The target is a DUF1491 family protein from Maritalea.

Target sequence: MSRLRSELWVAALVRRLNSVGDFCVVSRKGDKDAGQIWIEIDHLDGRHTLLAPAPANPDATEKEFIARVEAGDGQTVQSRLAKEVEYDPDFWVVSIETRKADLGLKIVSLN

Starting nanobody, numbered sequentially like the target: EVQLVESGGGVVQPGGSLRLSCVASRITIRSSVMAWYRQTPGNQRDWLATIDDDGETFYADSVKGRFTVSRDNAKNTVYLQMNSLRPEDTALYYCRDFTRRYWGQGTLVTVSS

This is the structural model for those sequences.
Amino acid sequence: MSRLRSELWVAALVRRLNSVGDFCVVSRKGDKDAGQIWIEIDHLDGRHTLLAPAPANPDATEKEFIARVEAGDGQTVQSRLAKEVEYDPDFWVVSIETRKADLGLKIVSLN
Amino acid sequence: EVQLVESGGGVVQPGGSLRLSCVASRITIRSSVMAWYRQTPGNQRDWLATIDDDGETFYADSVKGRFTVSRDNAKNTVYLQMNSLRPEDTALYYCRDFTRRYWGQGTLVTVSS
């Protein structure tokens, strides 16, 4: 397999963030092989970020994410995730609490 | 009213051990991700350890090898066994139910010579 299955990718992220002292947990399990991976971040100052998979990029060498919520409140993140369950019951959520600015995630912009 | 109540804190000498308990009422924690944090005056809460609903455990490097988190779902209780305690472990220790978004009120641990 030339790319990591979703379960393995998620497990590696959790271990990496926990090792540097950040709370990180799988809060929703999805399809082990190909489930989309969503990441919610509590910045511990009232701001929250929700990352979703970015649109497909055939040239990408790592998973790419796009912010669906930027510096919003936690209820906004939870409402968006609840809505996503209606469309895709098999996605993952990784929940992170951190004050660090860089988590080693590839975040891209549309446009 | 949902409550998480921590107990087992106290005063202990360096090198000593304490076992903290966190008992939940009016919720069942069996399906919850549970965690322990601590806070010193003037600082924000620091994450220490997590135990998920499958029983897998995770630790911050600062406590790995000294602290052990465990759960007893029949008693609706999460534990933190703290060994080889150091003065810098002096803090207010909090239990958290991450899944249901509840915090305990804390139990004080003082490590002093």

All structures here are computed, and each effect on binding is a judgment from the modelled interface, not a measurement.

The first mutant is A35→R, at a binder CDR1 alanine that only grazes target F23. It is predicted to weaken binding sharply. No reliable pose emerges, possibly because a long, charged side chain cannot fit where a methyl group lies beside the target's aromatic ring.

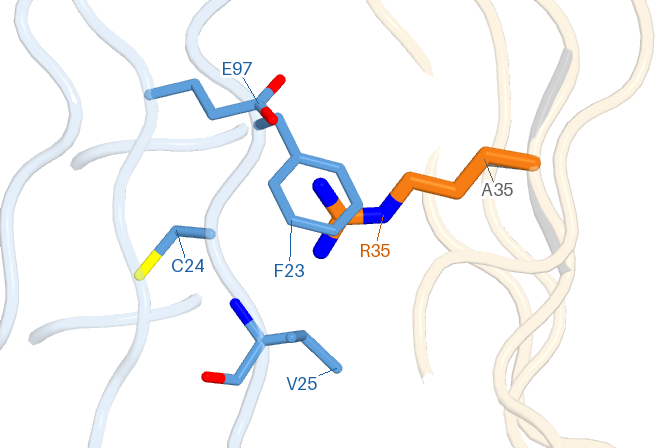
A35→R overlaid on the starting pose near target F23, V25 and E97, with the old side chain gray, the new one orange and target residues blue. These views use one predicted model apiece and draw its polar contacts as dashes; a bond that most other predictions lack is treated as absent in the text.

F98→Y alters a CDR3 ring that rests on target F23, V25 and S95. The mutant falls far short of the starting design in silico. Tyrosine keeps these contacts and adds a hydrogen bond to S95, so the contacts do not explain the loss. Its hydroxyl may be costly to bury against this partly hydrophobic patch.

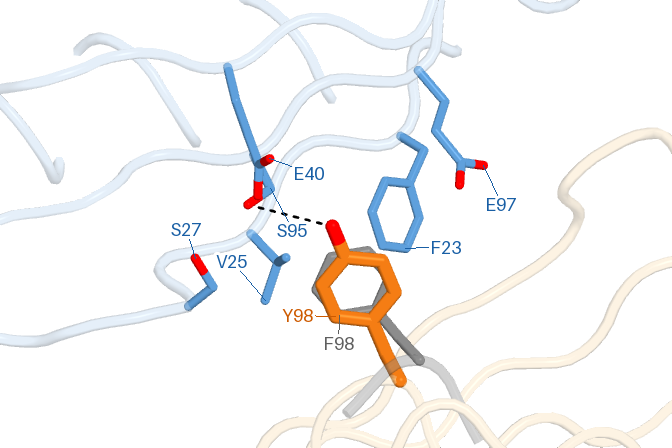
F98→Y with target F23, V25, S95 and E97.

T50→N/R96→P/R101→G combines a swap in CDR2 with two in CDR3. Binder R96 forms a salt bridge with target E97, while T50 and R101 lightly touch target F23 and Q78, respectively. The combination is predicted to be strongly deleterious, and its pose is uncertain. Losing the salt bridge and forcing a proline into the backbone are plausible causes, though the swaps cannot be separated.

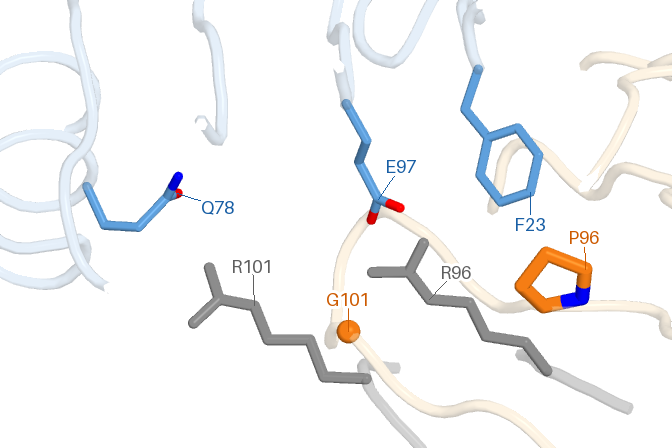
R101→G and R96→P with target F23, Q78 and E97.

R101→T changes only the CDR3 arginine that brushes target Q78. It underperforms the starting design in silico by a wide margin. Threonine has no stable contact with the target, but the loss of so faint an interaction hardly accounts for the size of the effect.

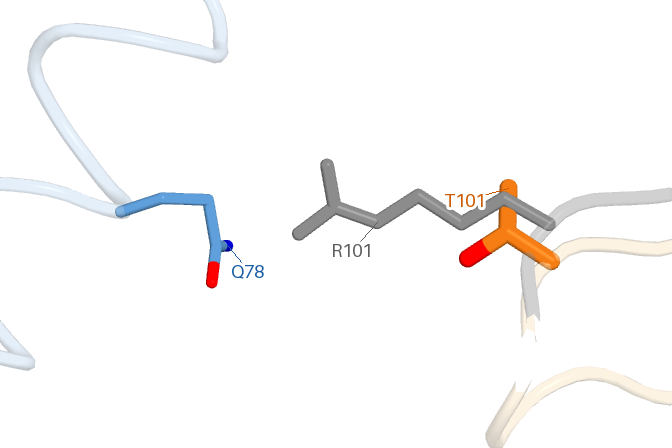
R101→T with target Q78.

In F58→V/R96→N/F98→L, the original residues all engage the target: F58 in CDR2 lies against helix residues V14 and N18, R96 pairs with E97, and F98 covers F23, V25 and S95. Predicted binding is much weaker. The complex cannot be modelled with confidence, probably reflecting some combination of reduced packing and the missing charge.

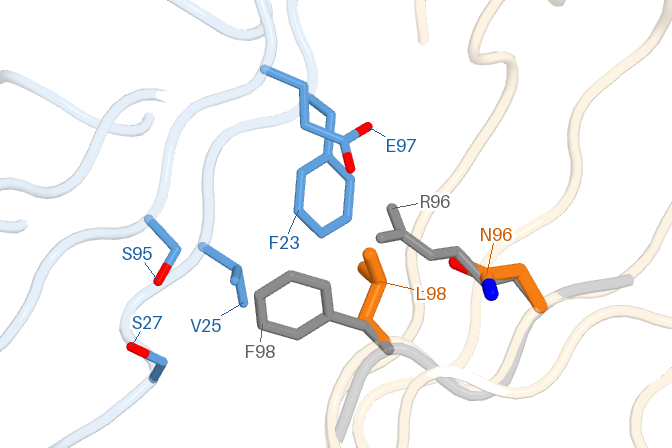
F98→L and R96→N overlaid on the starting pose, with target F23, V25, S95 and E97.

R30→S/V33→T/T99→S replaces V33, a CDR1 residue packed against target V25, along with two binder residues that make no lasting contact. This mutant also underperforms heavily in silico and yields no dependable pose. A hydroxyl facing the hydrophobic V25 is a likely liability, although the other swaps may contribute.

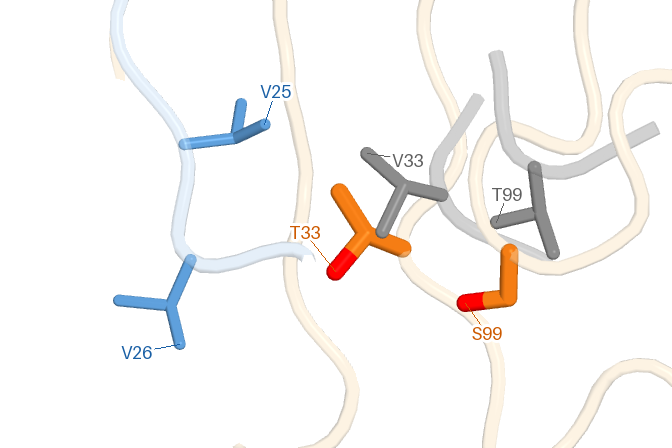
V33→T and T99→S with target V25 and V26.

F58→W/Y59→H/F98→P changes the rings that meet the target's V14/N18 helix and F23/V25/S95 patch, together with CDR2 Y59, which skims target N18. The set is predicted to be highly deleterious. No well-defined complex results. Proline removes the aromatic surface at position 98 and may distort CDR3, but its share of the loss is unknown.

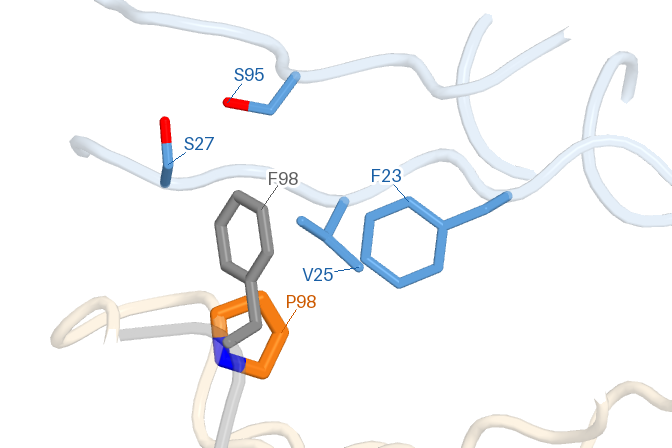
F98→P with target F23, V25, S27 and S95.

F58→W on its own enlarges the ring lying on target V14 and N18. It is predicted to weaken binding. Tryptophan retains both contacts and reaches target R15, and binder D53 gains a salt bridge to target K29. These additions do not account for the decline; the bulkier ring may simply sit less comfortably against the helix.

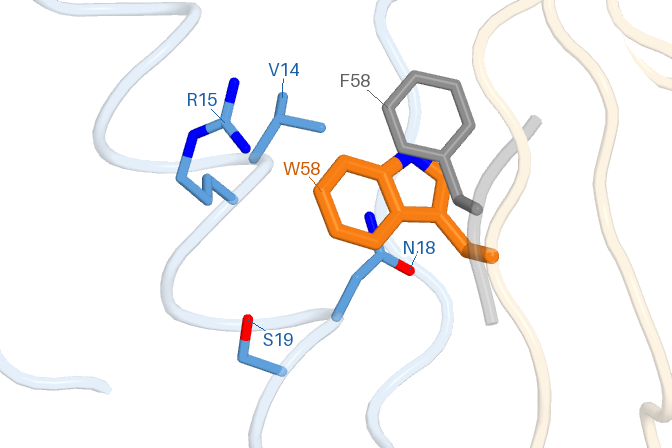
F58→W with target V14, R15, N18 and S19.

V33→M puts a longer hydrophobic side chain in place of the valine that touches target V25. The swap is predicted to be severely deleterious, leaving no trustworthy pose. Hydrophobicity alone seems insufficient here, perhaps because flexible, unbranched methionine lacks the shape to seat against the strand.

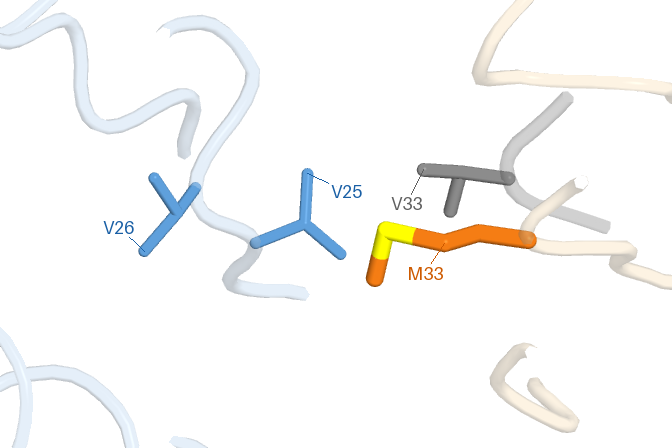
V33→M with target V25 and V26.

V33→I adds a methylene group to the same valine opposite target V25. It outperforms the starting design in silico and becomes the best design so far. The V25 contact persists. Isoleucine likely fills the space a little more completely while preserving valine's rigid, β-branched shape.

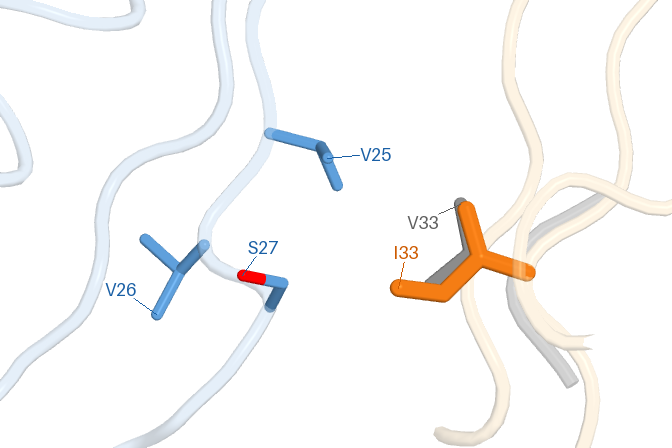
V33→I with target V25, V26 and S27.

R30→S/S31→D/F98→W, made on the I33 design, changes two CDR1 residues with no steady hold on the target and the CDR3 ring over target F23, V25 and S95. It is predicted to strengthen binding, and all three swaps are carried forward. W98 keeps the old contacts, extends to target S27 and hydrogen-bonds to target E97, while S30 and D31 remain unengaged. The indole's broad face and NH donor offer a likely explanation, but no mutant isolates their contribution.

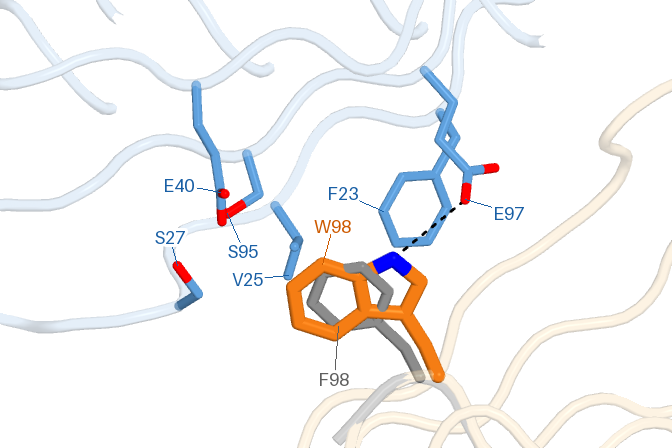
F98→W with target F23, V25, S27, S95 and E97.

I33→Y/D54→N/Y59→N affects the binder's packing on target V25, the salt bridge from CDR2 D54 to target K29, and a marginal contact with target N18. It strongly underperforms the best design so far in silico. The pose shifts, with Y33 lying on target V25 and V26 and both asparagines disengaged. Binder D53 and E56 pair with target K29 and R15, and binder Y37 packs against E97, but framework Q44 loses target R99 and framework W47 loses N18. The large ring may push the binder out of place, though the other swaps could also be responsible.

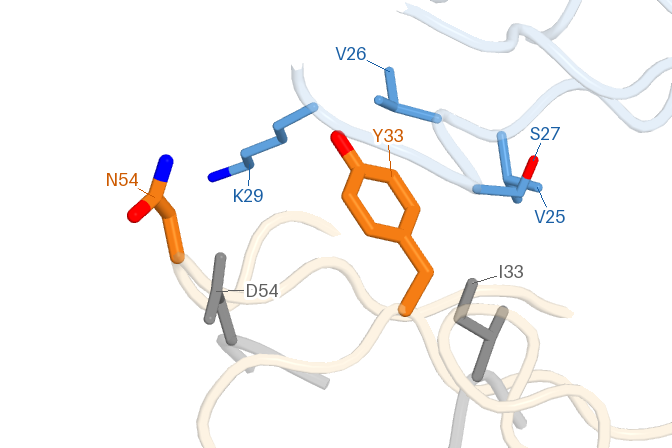
I33→Y and D54→N with target V25, V26, S27 and K29.

T50→L replaces a small polar CDR2 residue that only just reaches target F23. The swap is predicted to weaken binding substantially. Leucine packs against target F23 and V25, binder D46 pairs with target R99, and binder F58 picks up target N18. However, framework W47 and D61 lose their contacts with target N18 and S19, suggesting that the added bulk disturbs the framework's fit against the helix.

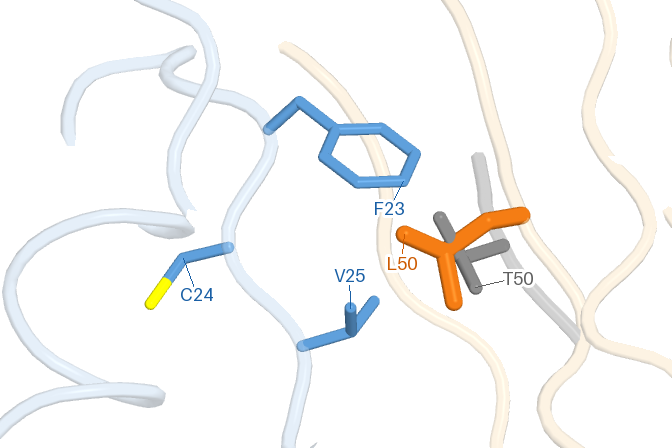
T50→L with target F23, C24 and V25.

F58→L exchanges the CDR2 ring, which at this stage packs only on target V14, for a smaller aliphatic group. It is predicted to be beneficial, and this mutant is now the best design so far. L58 touches both V14 and V25 on the target, and binder I33 gains target S27, while W98 gives up V25. Leucine may fit between helix and strand more readily than either phenylalanine or tryptophan.

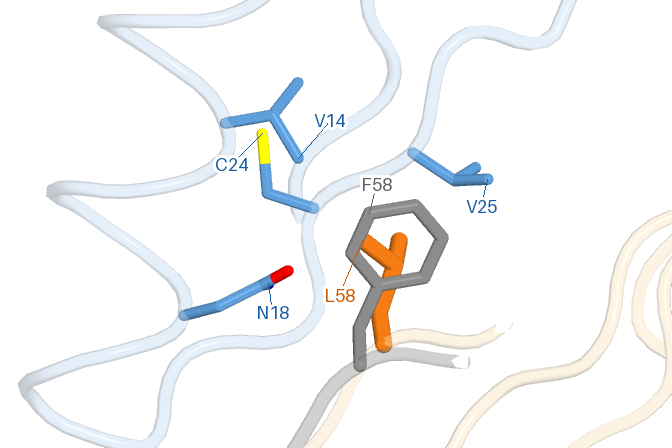
F58→L with target V14, N18, C24 and V25.

D54→T/E56→D/L58→I alters three CDR2 residues: D54 pairs with target K29, E56 grazes that lysine, and L58 spans target V14 and V25. In silico, the mutant underperforms markedly. T54 and D56 make no stable contact, I58 lies on target N18 instead of the valines, and binder I33 loses target S27. Both the broken salt bridge and the altered branching at position 58 could be at fault.

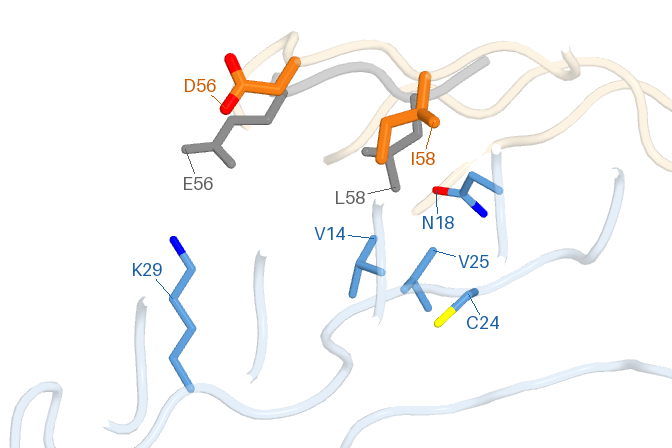
L58→I and E56→D with target V14, N18, V25 and K29.

Y59→F removes the hydroxyl from a CDR2 residue in marginal contact with target N18. The swap is predicted to be neutral and is not retained. Phenylalanine touches N18 just as lightly, so the hydroxyl appears to contribute little.

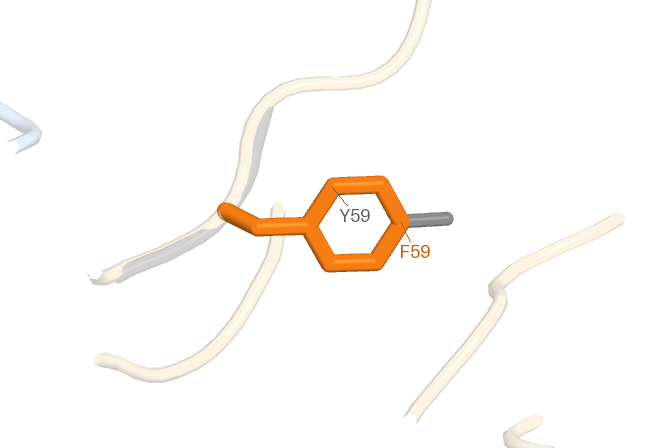
Y59→F, with no target residue near enough to be drawn.

I33→T introduces a smaller, polar side chain where isoleucine packs against target V25 and S27. It underperforms the best design so far in silico. Threonine makes only glancing contact with V25, and although binder W98 regains that valine, the salt bridge from binder D54 to target K29 disappears. Branching apparently does not suffice without enough nonpolar surface.

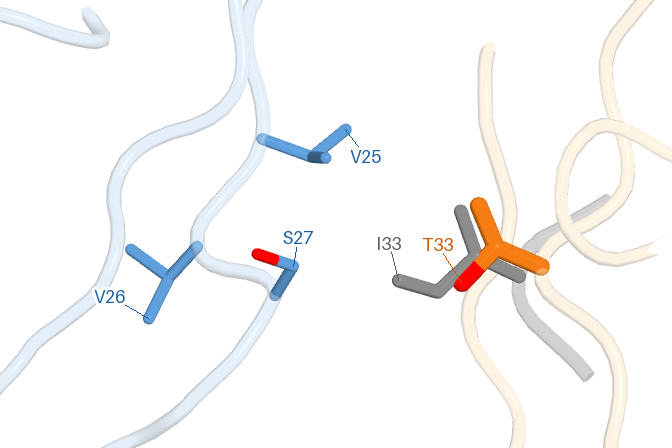
I33→T with target V25, V26 and S27.

R101→Y places an aromatic ring at the CDR3 position that skims target Q78. It is predicted to weaken binding. Tyrosine finds no steady partner, and binder I33 loses target S27. As with threonine here, the contacts explain little, and the arginine may act indirectly through charge or loop conformation.

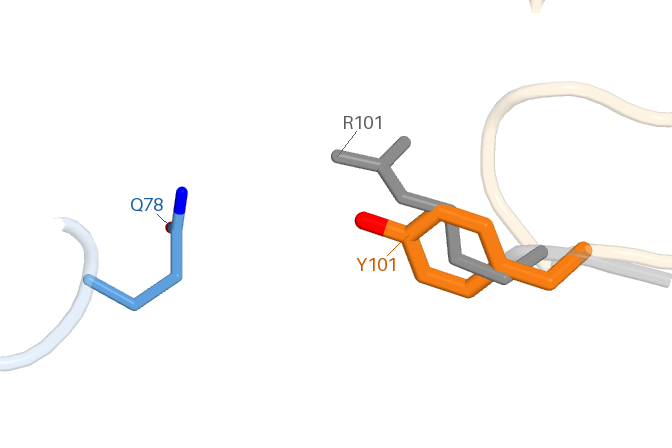
R101→Y with target Q78.

I33→D substitutes an acidic residue for the isoleucine on target V25 and S27. The predicted effect is strongly deleterious, and no credible pose is obtained. Burying a carboxylate against valine is probably costly, consistent with the preference for a compact nonpolar residue at this position.

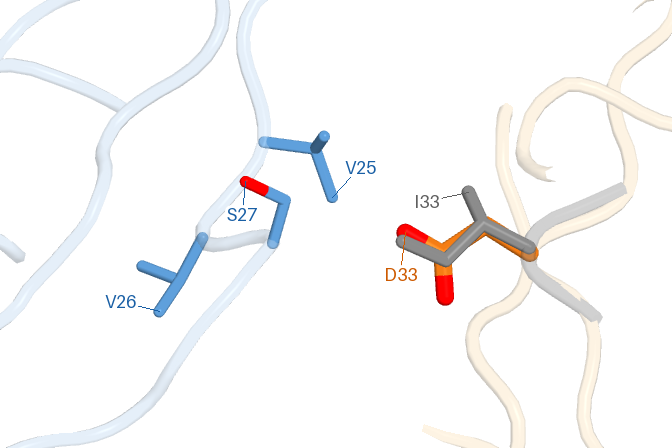
I33→D overlaid on the earlier design's pose, with target V25, V26 and S27.

The best design overall carries R30→S/S31→D/V33→I/F58→L/F98→W. It far outperforms the starting nanobody in silico, and its interface is predicted with confidence.

Final sequence: EVQLVESGGGVVQPGGSLRLSCVASRITISDSIMAWYRQTPGNQRDWLATIDDDGETLYADSVKGRFTVSRDNAKNTVYLQMNSLRPEDTALYYCRDWTRRYWGQGTLVTVSS

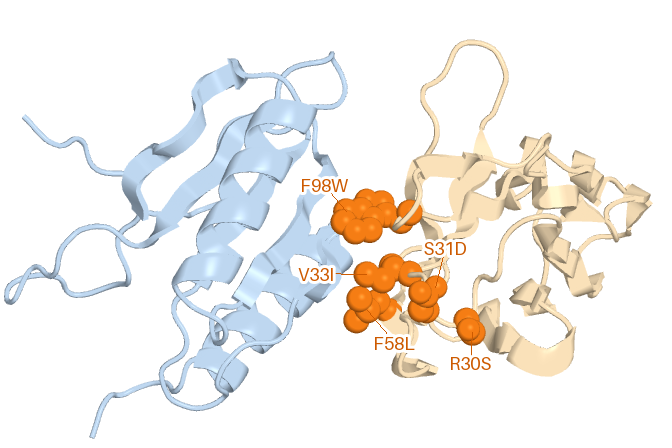
The whole final complex, with the target pale blue, the binder pale orange and side chains that differ from the start shown as orange spheres.

For this target, the predictions favor closely fitted hydrophobic side chains around F23, V25 and the neighboring helix residue V14. Binder position 33 is best served by a compact, branched, nonpolar residue, with isoleucine covering target V25 and S27. Position 58 favors leucine over aromatic rings, linking target V14 and V25. At position 98, tryptophan covers target F23, S27 and S95 and hydrogen-bonds to E97, although its predicted benefit is seen only together with S30 and D31.

Around this core, the favored design keeps an acid at binder position 54 for target K29 and an arginine at 96 for target E97; every mutant replacing either fares poorly in silico, though always with other swaps. The framework also carries the modelled interface, through residues left unchanged throughout: W47 lies on target N18 and G21 to F23, Y37 and Q44 hydrogen-bond to target E97 and R99, and D61 rests on target S19.

The predictions argue against added bulk at binder positions 35 and 50, polar, charged or long flexible residues at 33, tyrosine at 98, and replacing R101 despite its faint contact. Extra contacts alone are a poor guide, since several mutants gain them and are still predicted to bind more weakly.